The target is the probable chemoreceptor glutamine deamidase CheD from Methanonatronarchaeia, possibly a single domain of it.

Target sequence: MKIYSDRDDIGKDKEEINVGIGEYHISKNGKTLKTNGLGSCVGIAIYDTEKNNAGLLHAMLPSFEDSKDENTGKYVDTGIEELVGKLKEEGSEHRNLEAKVVGGSNMFDFSGENGTIGERNIKAAREKLQELNIPLIKEDTGGDYGRSIKLNPGSWDIEIKSVKKGVREI

Starting minibinder sequence: MSRRERRREGRRLIVKAIDNLGTPELIRAAIRENERIAERYKDDGEIQDIAKGMIWSLEQRLQ

Folding the sequences together gives this model.
Amino acid sequence: MKIYSDRDDIGKDKEEINVGIGEYHISKNGKTLKTNGLGSCVGIAIYDTEKNNAGLLHAMLPSFEDSKDENTGKYVDTGIEELVGKLKEEGSEHRNLEAKVVGGSNMFDFSGENGTIGERNIKAAREKLQELNIPLIKEDTGGDYGRSIKLNPGSWDIEIKSVKKGVREI
Amino acid sequence: MSRRERRREGRRLIVKAIDNLGTPELIRAAIRENERIAERYKDDGEIQDIAKGMIWSLEQRLQ
């Protein structure tokens, strides 16, 4: 019977899945999904509330516009479609899916005819989720600062870190 | 080339620059490419927004 505290062992057992720019990844085993560096990009979390399955997408641009580009995770519209498809391949049921969206900031002075890229990414995320009938439960979008996030399976909380606003949860 | 076509080209160049980020050296190359794109398109606010945002995001990954 051990009497010692094994503090160090506890800290080493946790693994996180890093979601890079233009990527999406799925967690089926309770691992946290994280992504850094959300400026005008959006992080889109989609999870199955019944099966403890979750995915995270880090998308750069609102819409797929060049059929020669093979990496569809760069785009909000095709990235959401693929993430949902992958979740369903892994056993999720469409009717159980919920979503949260973070990011889409305007970190630079930009004067454009169609709004900022961040605003367009937010709009594209809302529209695609509505098209797919996936409820958007919470969002933390816009502003003028960068964010990094962790999605915690089970609770579905998103921890949001930013220099300007500190640490928040949604 | 029209302004619309030039902007589309700028967006394409940015998304292509991040196609291969498997090593720190490739990430640094992507940063340099986005810096070149930002300079080339300094008269286009949308491309500036995307490219500068991308540089910032790539730098976070080198941490």

All structures and effects on binding described here are computed predictions that have not been tested in the laboratory.

## Step 1: position 56

What happens with valine in place of Trp56, which reaches from the binder's third helix to the target's Gly37, Leu38, Met107 and Gly146?

Prediction: The substitution is predicted to be severely damaging, and the starting design remains the parent. No reliable binding arrangement emerges. Valine is probably too small to cover the surface that the broad indole ring spans.

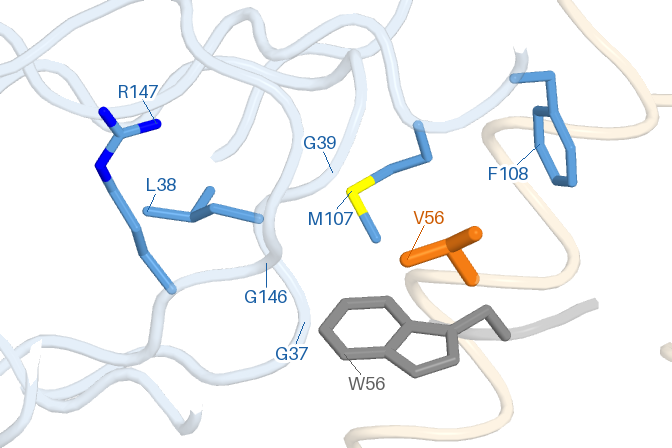
Valine in place of Trp56 near the target's Gly37, Leu38 and Met107, with the old side chain gray, the new one orange and target residues blue. Throughout, dashed lines are the polar contacts of just the one model drawn; the discussion ignores those that don't recur across predictions.

## Step 2: positions 11 and 45

How does the binder fare with glutamine in place of Arg11 and glutamate in place of Gly45? Arg11, in the first helix, lies against the target's Leu61 and forms a salt bridge with Glu65, close to the like-charged Arg120. Gly45, in the third helix, grazes the target's Phe110.

Prediction: The pair is predicted to be tolerated, without gain, and is not kept. Gln11 has no lasting target contact, and Glu45 only brushes Phe110, Ser111 and Gly112. Relief of charge repulsion may offset the lost salt bridge.

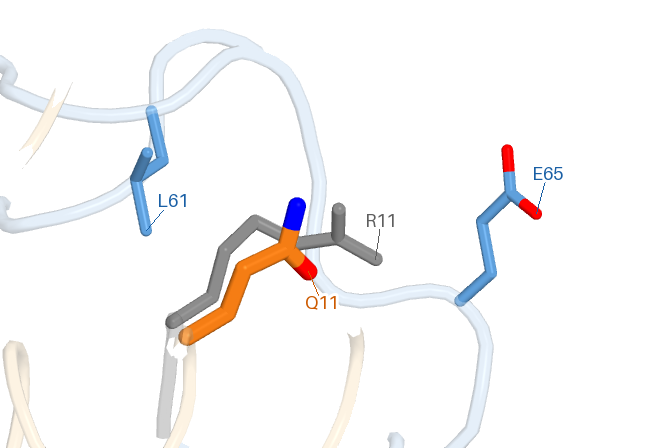
Glutamine in place of Arg11, with the target's Leu61 and Glu65.

## Step 3: positions 46 and 54

What follows from leucine in place of Glu46 and glutamine in place of Met54? In the binder's third helix, Glu46 meets the target's Ile117 and pairs with Arg120, while Met54 rests on the target's Ile21 and Met60.

Prediction: This variant ranks far lower and is dropped. Its position on the target becomes uncertain. Removing a charge pair and putting a polar amide against hydrophobic residues could each be responsible.

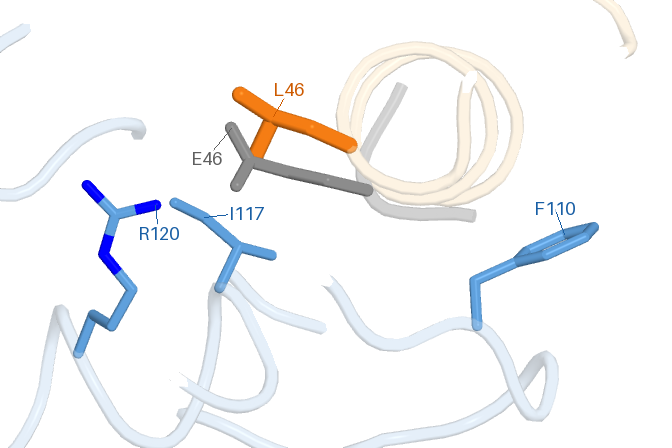
Leucine in place of Glu46, with the target's Phe110, Ile117 and Arg120.

## Step 4: position 52

The binder's Lys52, in the third helix, leans on the target's Phe108. What does histidine in place of Lys52 do?

Prediction: The design is predicted to bind more tightly and becomes the parent. His52 contacts both Phe108 and Phe110, so a flat ring plausibly suits this aromatic loop better than a flexible, charged chain.

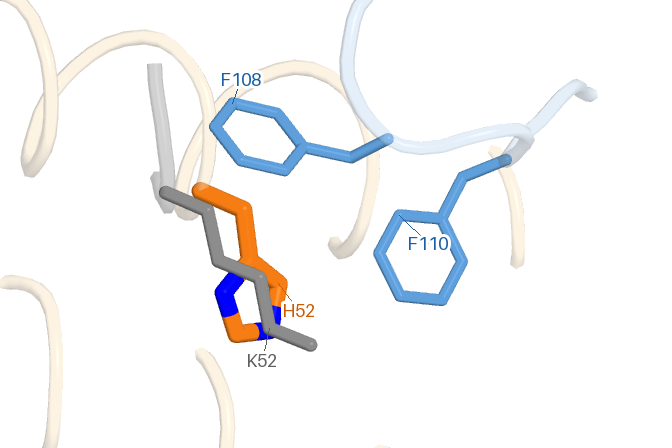
Histidine in place of Lys52, with the target's Phe108 and Phe110.

## Step 5: position 45

What is the effect of arginine in place of the binder's Gly45, which now skims the target's Phe110, Ser111 and Gly112?

Prediction: It scores far below the parent and is set aside. Arg45 makes only glancing contact with Phe110 and Ser111. Elsewhere, the binder's Arg11 loses its salt bridge to the target's Glu65, and the binder's Ser57 its packing against the target's Gly37. These distant losses may contribute, though their cause is unclear.

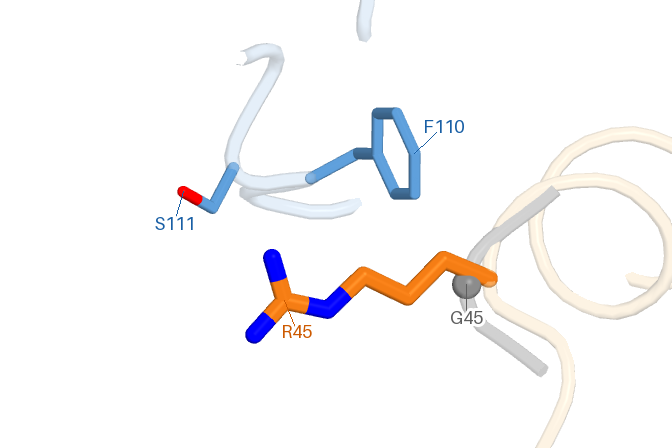
Arginine in place of Gly45, with the target's Phe110 and Ser111.

## Step 6: positions 12 and 50

Where do serine in place of Arg12 and glutamate in place of Ile50 leave the binder? Arg12, in the first helix, just reaches the target's Asp66. Ile50, in the third, sits against the target's Leu61 and Ile117.

Prediction: Together they are predicted to impair binding greatly, so the parent stands. Ser12 makes no consistent contact. Glu50 keeps Ile117 and gains a salt bridge to the target's Arg120, but loses Leu61. A charge at this hydrophobic spot may cost more than the bridge returns, although Ser12 could share the blame.

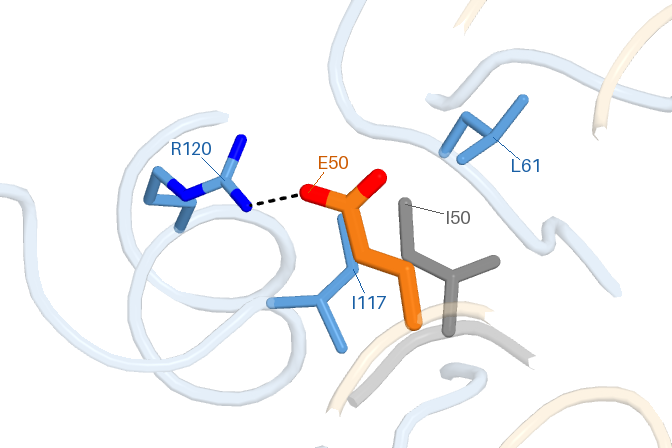
Glutamate in place of Ile50, with the target's Leu61, Ile117 and Arg120.

## Step 7: positions 45 and 61

What about arginine in place of Gly45 together with glutamine in place of Arg61? The binder's Gly45 skims the target's Phe110 loop, and its Arg61, late in the third helix, lightly touches the target's Gly20 and Ile21.

Prediction: The combination is predicted to be advantageous, and both substitutions carry forward. Arg45 lies on Phe110 and hydrogen-bonds to the target backbone at Asp109 and Ser111. Gln61 settles against Ile21 and bonds to the backbone of the target's Asn36. Since Arg45 alone ranks far lower, Gln61 appears to make the difference, perhaps because a shorter, neutral side chain seats this end of the helix better.

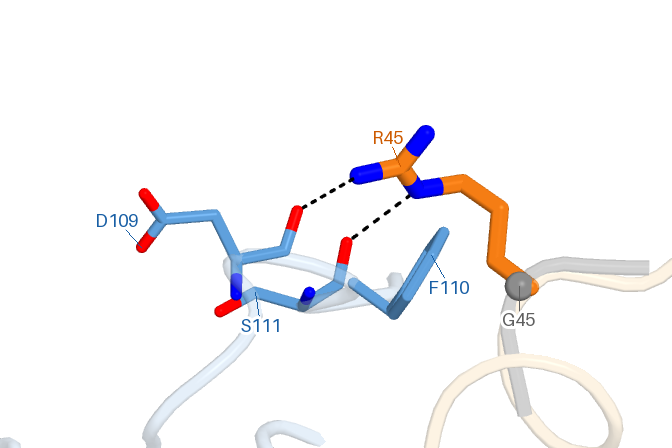
Arginine in place of Gly45, with the target's Asp109, Phe110 and Ser111.

## Step 8: positions 18 and 48

How do leucine in place of Ile18 and arginine in place of Gln48 compare with the parent? The binder's Ile18, in the first helix, contacts the target's Met60 and Lys74, and its Gln48, in the third, rests on the target's Phe110.

Prediction: The variant is predicted to bind much more weakly and is discarded. Leu18 retains only Met60, and Arg48 finds no stable partner. The binder's His52 also leaves Phe110, and its Asp49 leaves the target's Ile117. Either substitution could be loosening the fit.

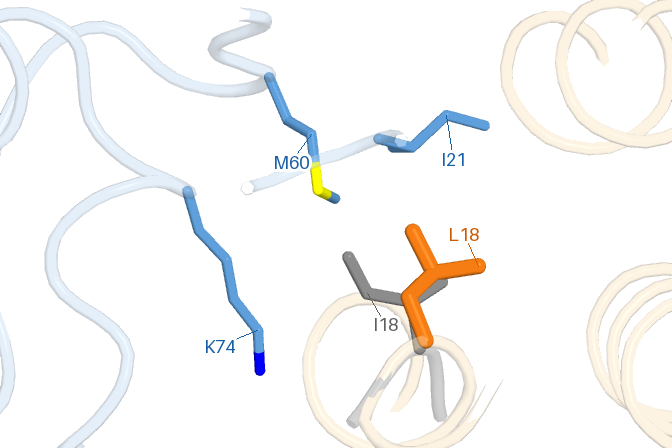
Leucine in place of Ile18, with the target's Ile21, Met60 and Lys74.

## Step 9: position 14

The binder's Ile14, in the first helix, has only faint contact with the target's Met60. What changes with valine in place of Ile14?

Prediction: The variant ranks about level with the parent, which is retained. Val14 touches Met60 just as faintly, suggesting that the missing methyl group contributes little.

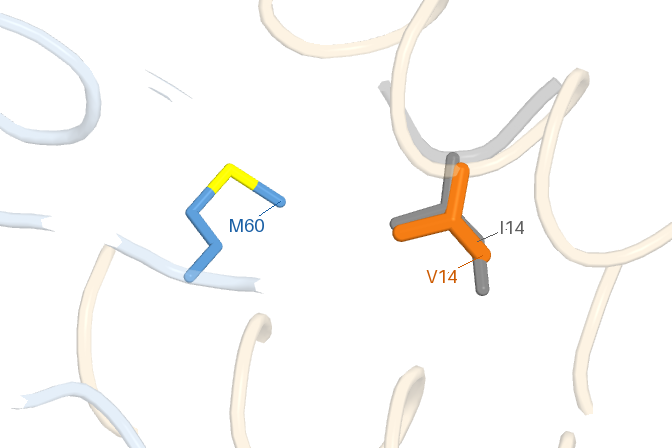
Valine in place of Ile14, with the target's Met60.

## Step 10: positions 45 and 49

What comes of tryptophan in place of Arg45 and asparagine in place of Asp49? The binder's Arg45 bonds to the target backbone at Asp109 and Ser111 and lies on Phe110. Its Asp49, a helical turn away, contacts the target's Phe110 and Ile117 and bonds to the Ile117 backbone.

Prediction: This design scores below the parent and is not adopted. Trp45 trades arginine's bonds for packing on the target's Ser111, Gly112 and Gly115. Asn49 keeps aspartate's contacts and adds a hydrogen bond to the target's Asn106. The bulky ring or the lost negative charge might be the cost; the contacts do not settle it.

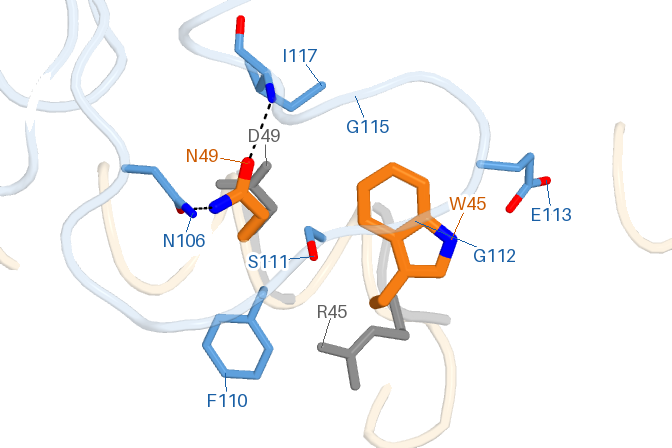
Tryptophan in place of Arg45 and asparagine in place of Asp49, with target residues including Asn106, Phe110, Ser111 and Ile117.

## Step 11: position 45

And leucine in place of the binder's Arg45, with its Phe110 contact and bonds to the target's Asp109 and Ser111?

Prediction: The substitution is predicted to be roughly neutral, and Arg45 stays. Leu45 nestles against the target's Ser111 and Gly112 without hydrogen bonds. Arginine's bonds therefore seem dispensable, which makes their loss an unlikely sole explanation for the previous step.

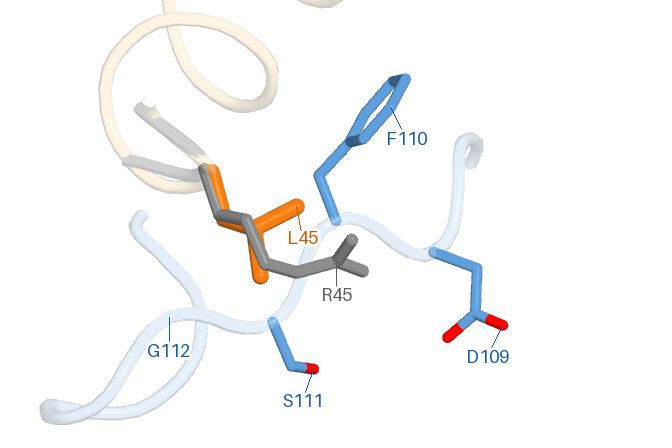
Leucine in place of Arg45, with the target's Asp109, Phe110, Ser111 and Gly112.

## Step 12: positions 48 and 50

The binder's Gln48 contacts the target's Phe110, and its Ile50 spans the target's Leu61 and Ile117. What results from tyrosine in place of Gln48 and leucine in place of Ile50?

Prediction: The pair is predicted to be strongly damaging, leaving the parent unchanged. Tyr48 holds no steady contact, Leu50 loses Leu61, and the binder's Asp49 detaches from Ile117. Shape may matter here as well as hydrophobicity, though neither substitution is tested alone.

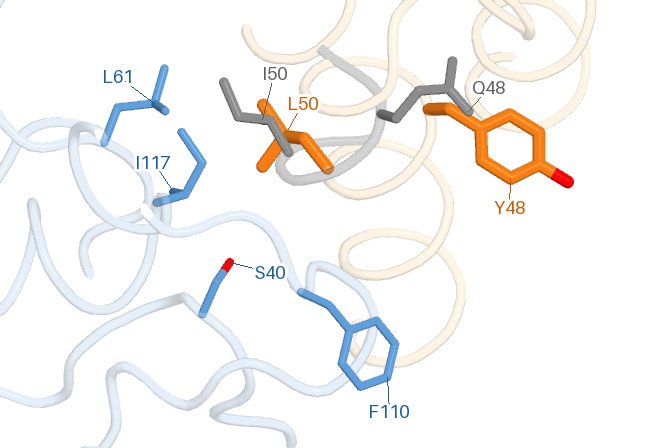
Leucine in place of Ile50 and tyrosine in place of Gln48, with the target's Ser40, Leu61, Phe110 and Ile117.

## Step 13: positions 15 and 53

What do alanine in place of Val15 and histidine in place of Gly53 bring? The binder's Val15, in the first helix, touches the target's Leu61 and Lys74, with a backbone hydrogen bond to the latter. Its Gly53, in the third helix, grazes the target's Ser40 and Phe108.

Prediction: They are predicted to improve binding, and both enter the parent. Ala15 keeps only the backbone bond. His53 fits against the target's Gly39, Ser40, Asn106, Met107 and Phe108 and bonds to the Met107 backbone. Filling the space left by glycine is a plausible reason, but Ala15 may also contribute.

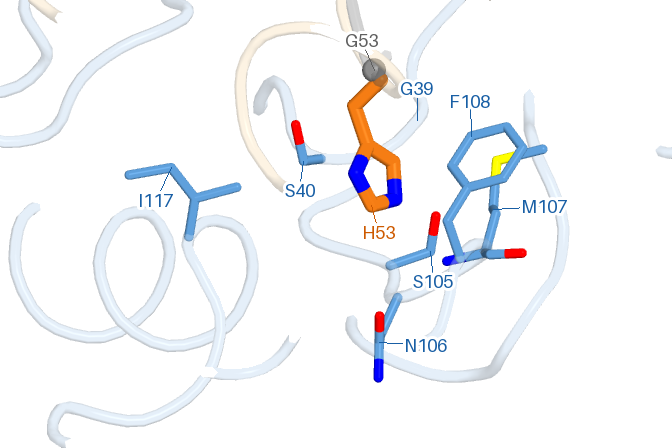
Histidine in place of Gly53, with target residues including Gly39, Ser40, Asn106, Met107 and Phe108.

## Step 14: positions 8 and 14

What if the binder's first helix carries methionine in place of Arg8 and methionine in place of Ile14? Arg8 lies along the target's Glu65 and bonds to its backbone, while Ile14 brushes the target's Met60.

Prediction: The design ranks much lower and is passed over. Met8 still contacts Glu65 but loses the bond, and Met14 adds nothing. The binder shifts, its Gln48 and His52 leaving the target's Phe110. Losing a positive charge beside acidic residues may be involved, as may the longer chain at position 14.

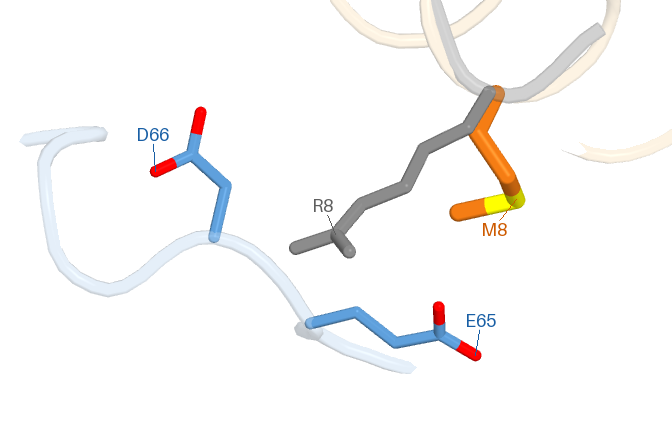
Methionine in place of Arg8, with the target's Glu65 and Asp66.

## Step 15: positions 49 and 57

How does the binder's third helix respond to methionine in place of Asp49 and proline in place of Ser57? Asp49 contacts the target's Ile117 and bonds to its backbone, and Ser57 bonds to the backbone of the target's Gly37.

Prediction: Binding is predicted to be far weaker, and neither substitution is kept. The modelled complex is too uncertain to assign contacts. Both new side chains are poorly suited to those hydrogen bonds, and proline may also distort the helix.

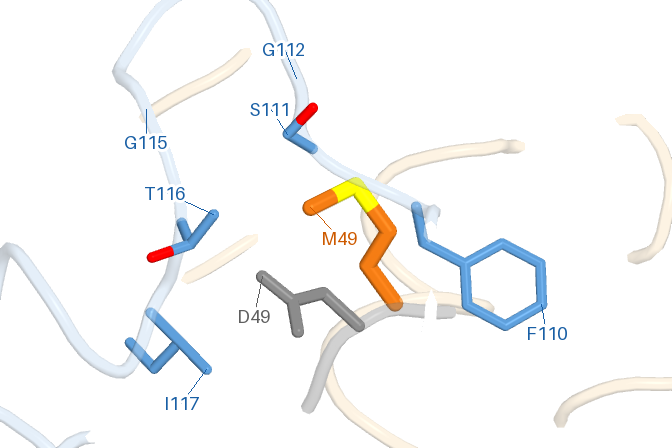
Methionine in place of Asp49, with the variant laid onto the parent's pose near the target's Phe110, Thr116 and Ile117.

## Step 16: position 7

In the binder's first helix, Arg7 forms a salt bridge with the target's Glu113. What is the result of phenylalanine in place of Arg7?

Prediction: It scores about the same as the parent, which stays. Phe7 only grazes the target's Arg120, while nearby contacts rearrange. The salt bridge apparently adds little, or the rearrangement compensates.

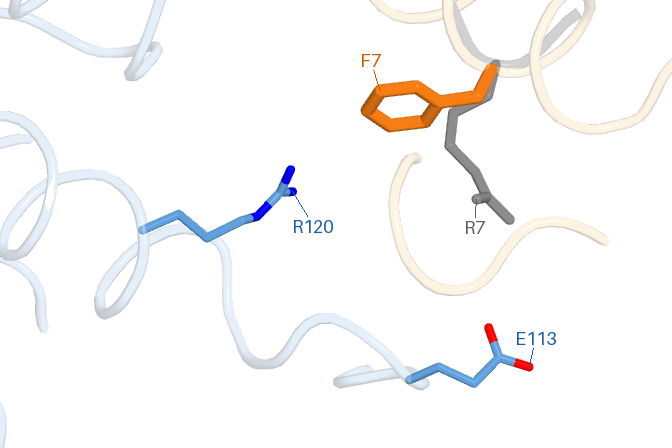
Phenylalanine in place of Arg7, with the target's Glu113 and Arg120.

## The resulting design

The best design comes from step 13 and carries Ala15, Arg45, His52, His53 and Gln61. It ranks far above the start, with a confidently predicted interface.

Final sequence: MSRRERRREGRRLIAKAIDNLGTPELIRAAIRENERIAERYKDDREIQDIAHHMIWSLEQQLQ

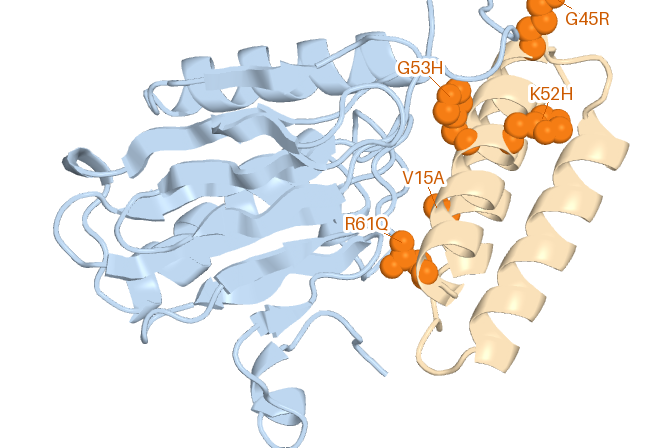
The whole final complex, with the target pale blue, the binder pale orange and side chains that differ from the start as orange spheres.

## What this target wants

The predictions favor a third helix with a large aromatic, Trp56, against the target's Gly37, Leu38 and Met107, and a ring, His52, on the target's Phe108 and Phe110. Evidence from paired substitutions also supports the binder's His53 in the space beside them, hydrophobic Ile18, Ile50 and Met54 over the target's Ile21, Met60, Leu61 and Ile117, and polar Asp49, Ser57 and Gln61 bonding to the target backbone. The binder's Arg8, Glu46 and Gln48 appear worth keeping on similar evidence.

Binder positions 7 and 11 look more permissive, position 14 accepts valine, and position 45 accepts leucine alongside Gln61. The predictions argue against shrinking Trp56 or introducing Arg45 without Gln61, and more tentatively against polar residues at 50 and 54, bulkier ones at 48, and proline at 57.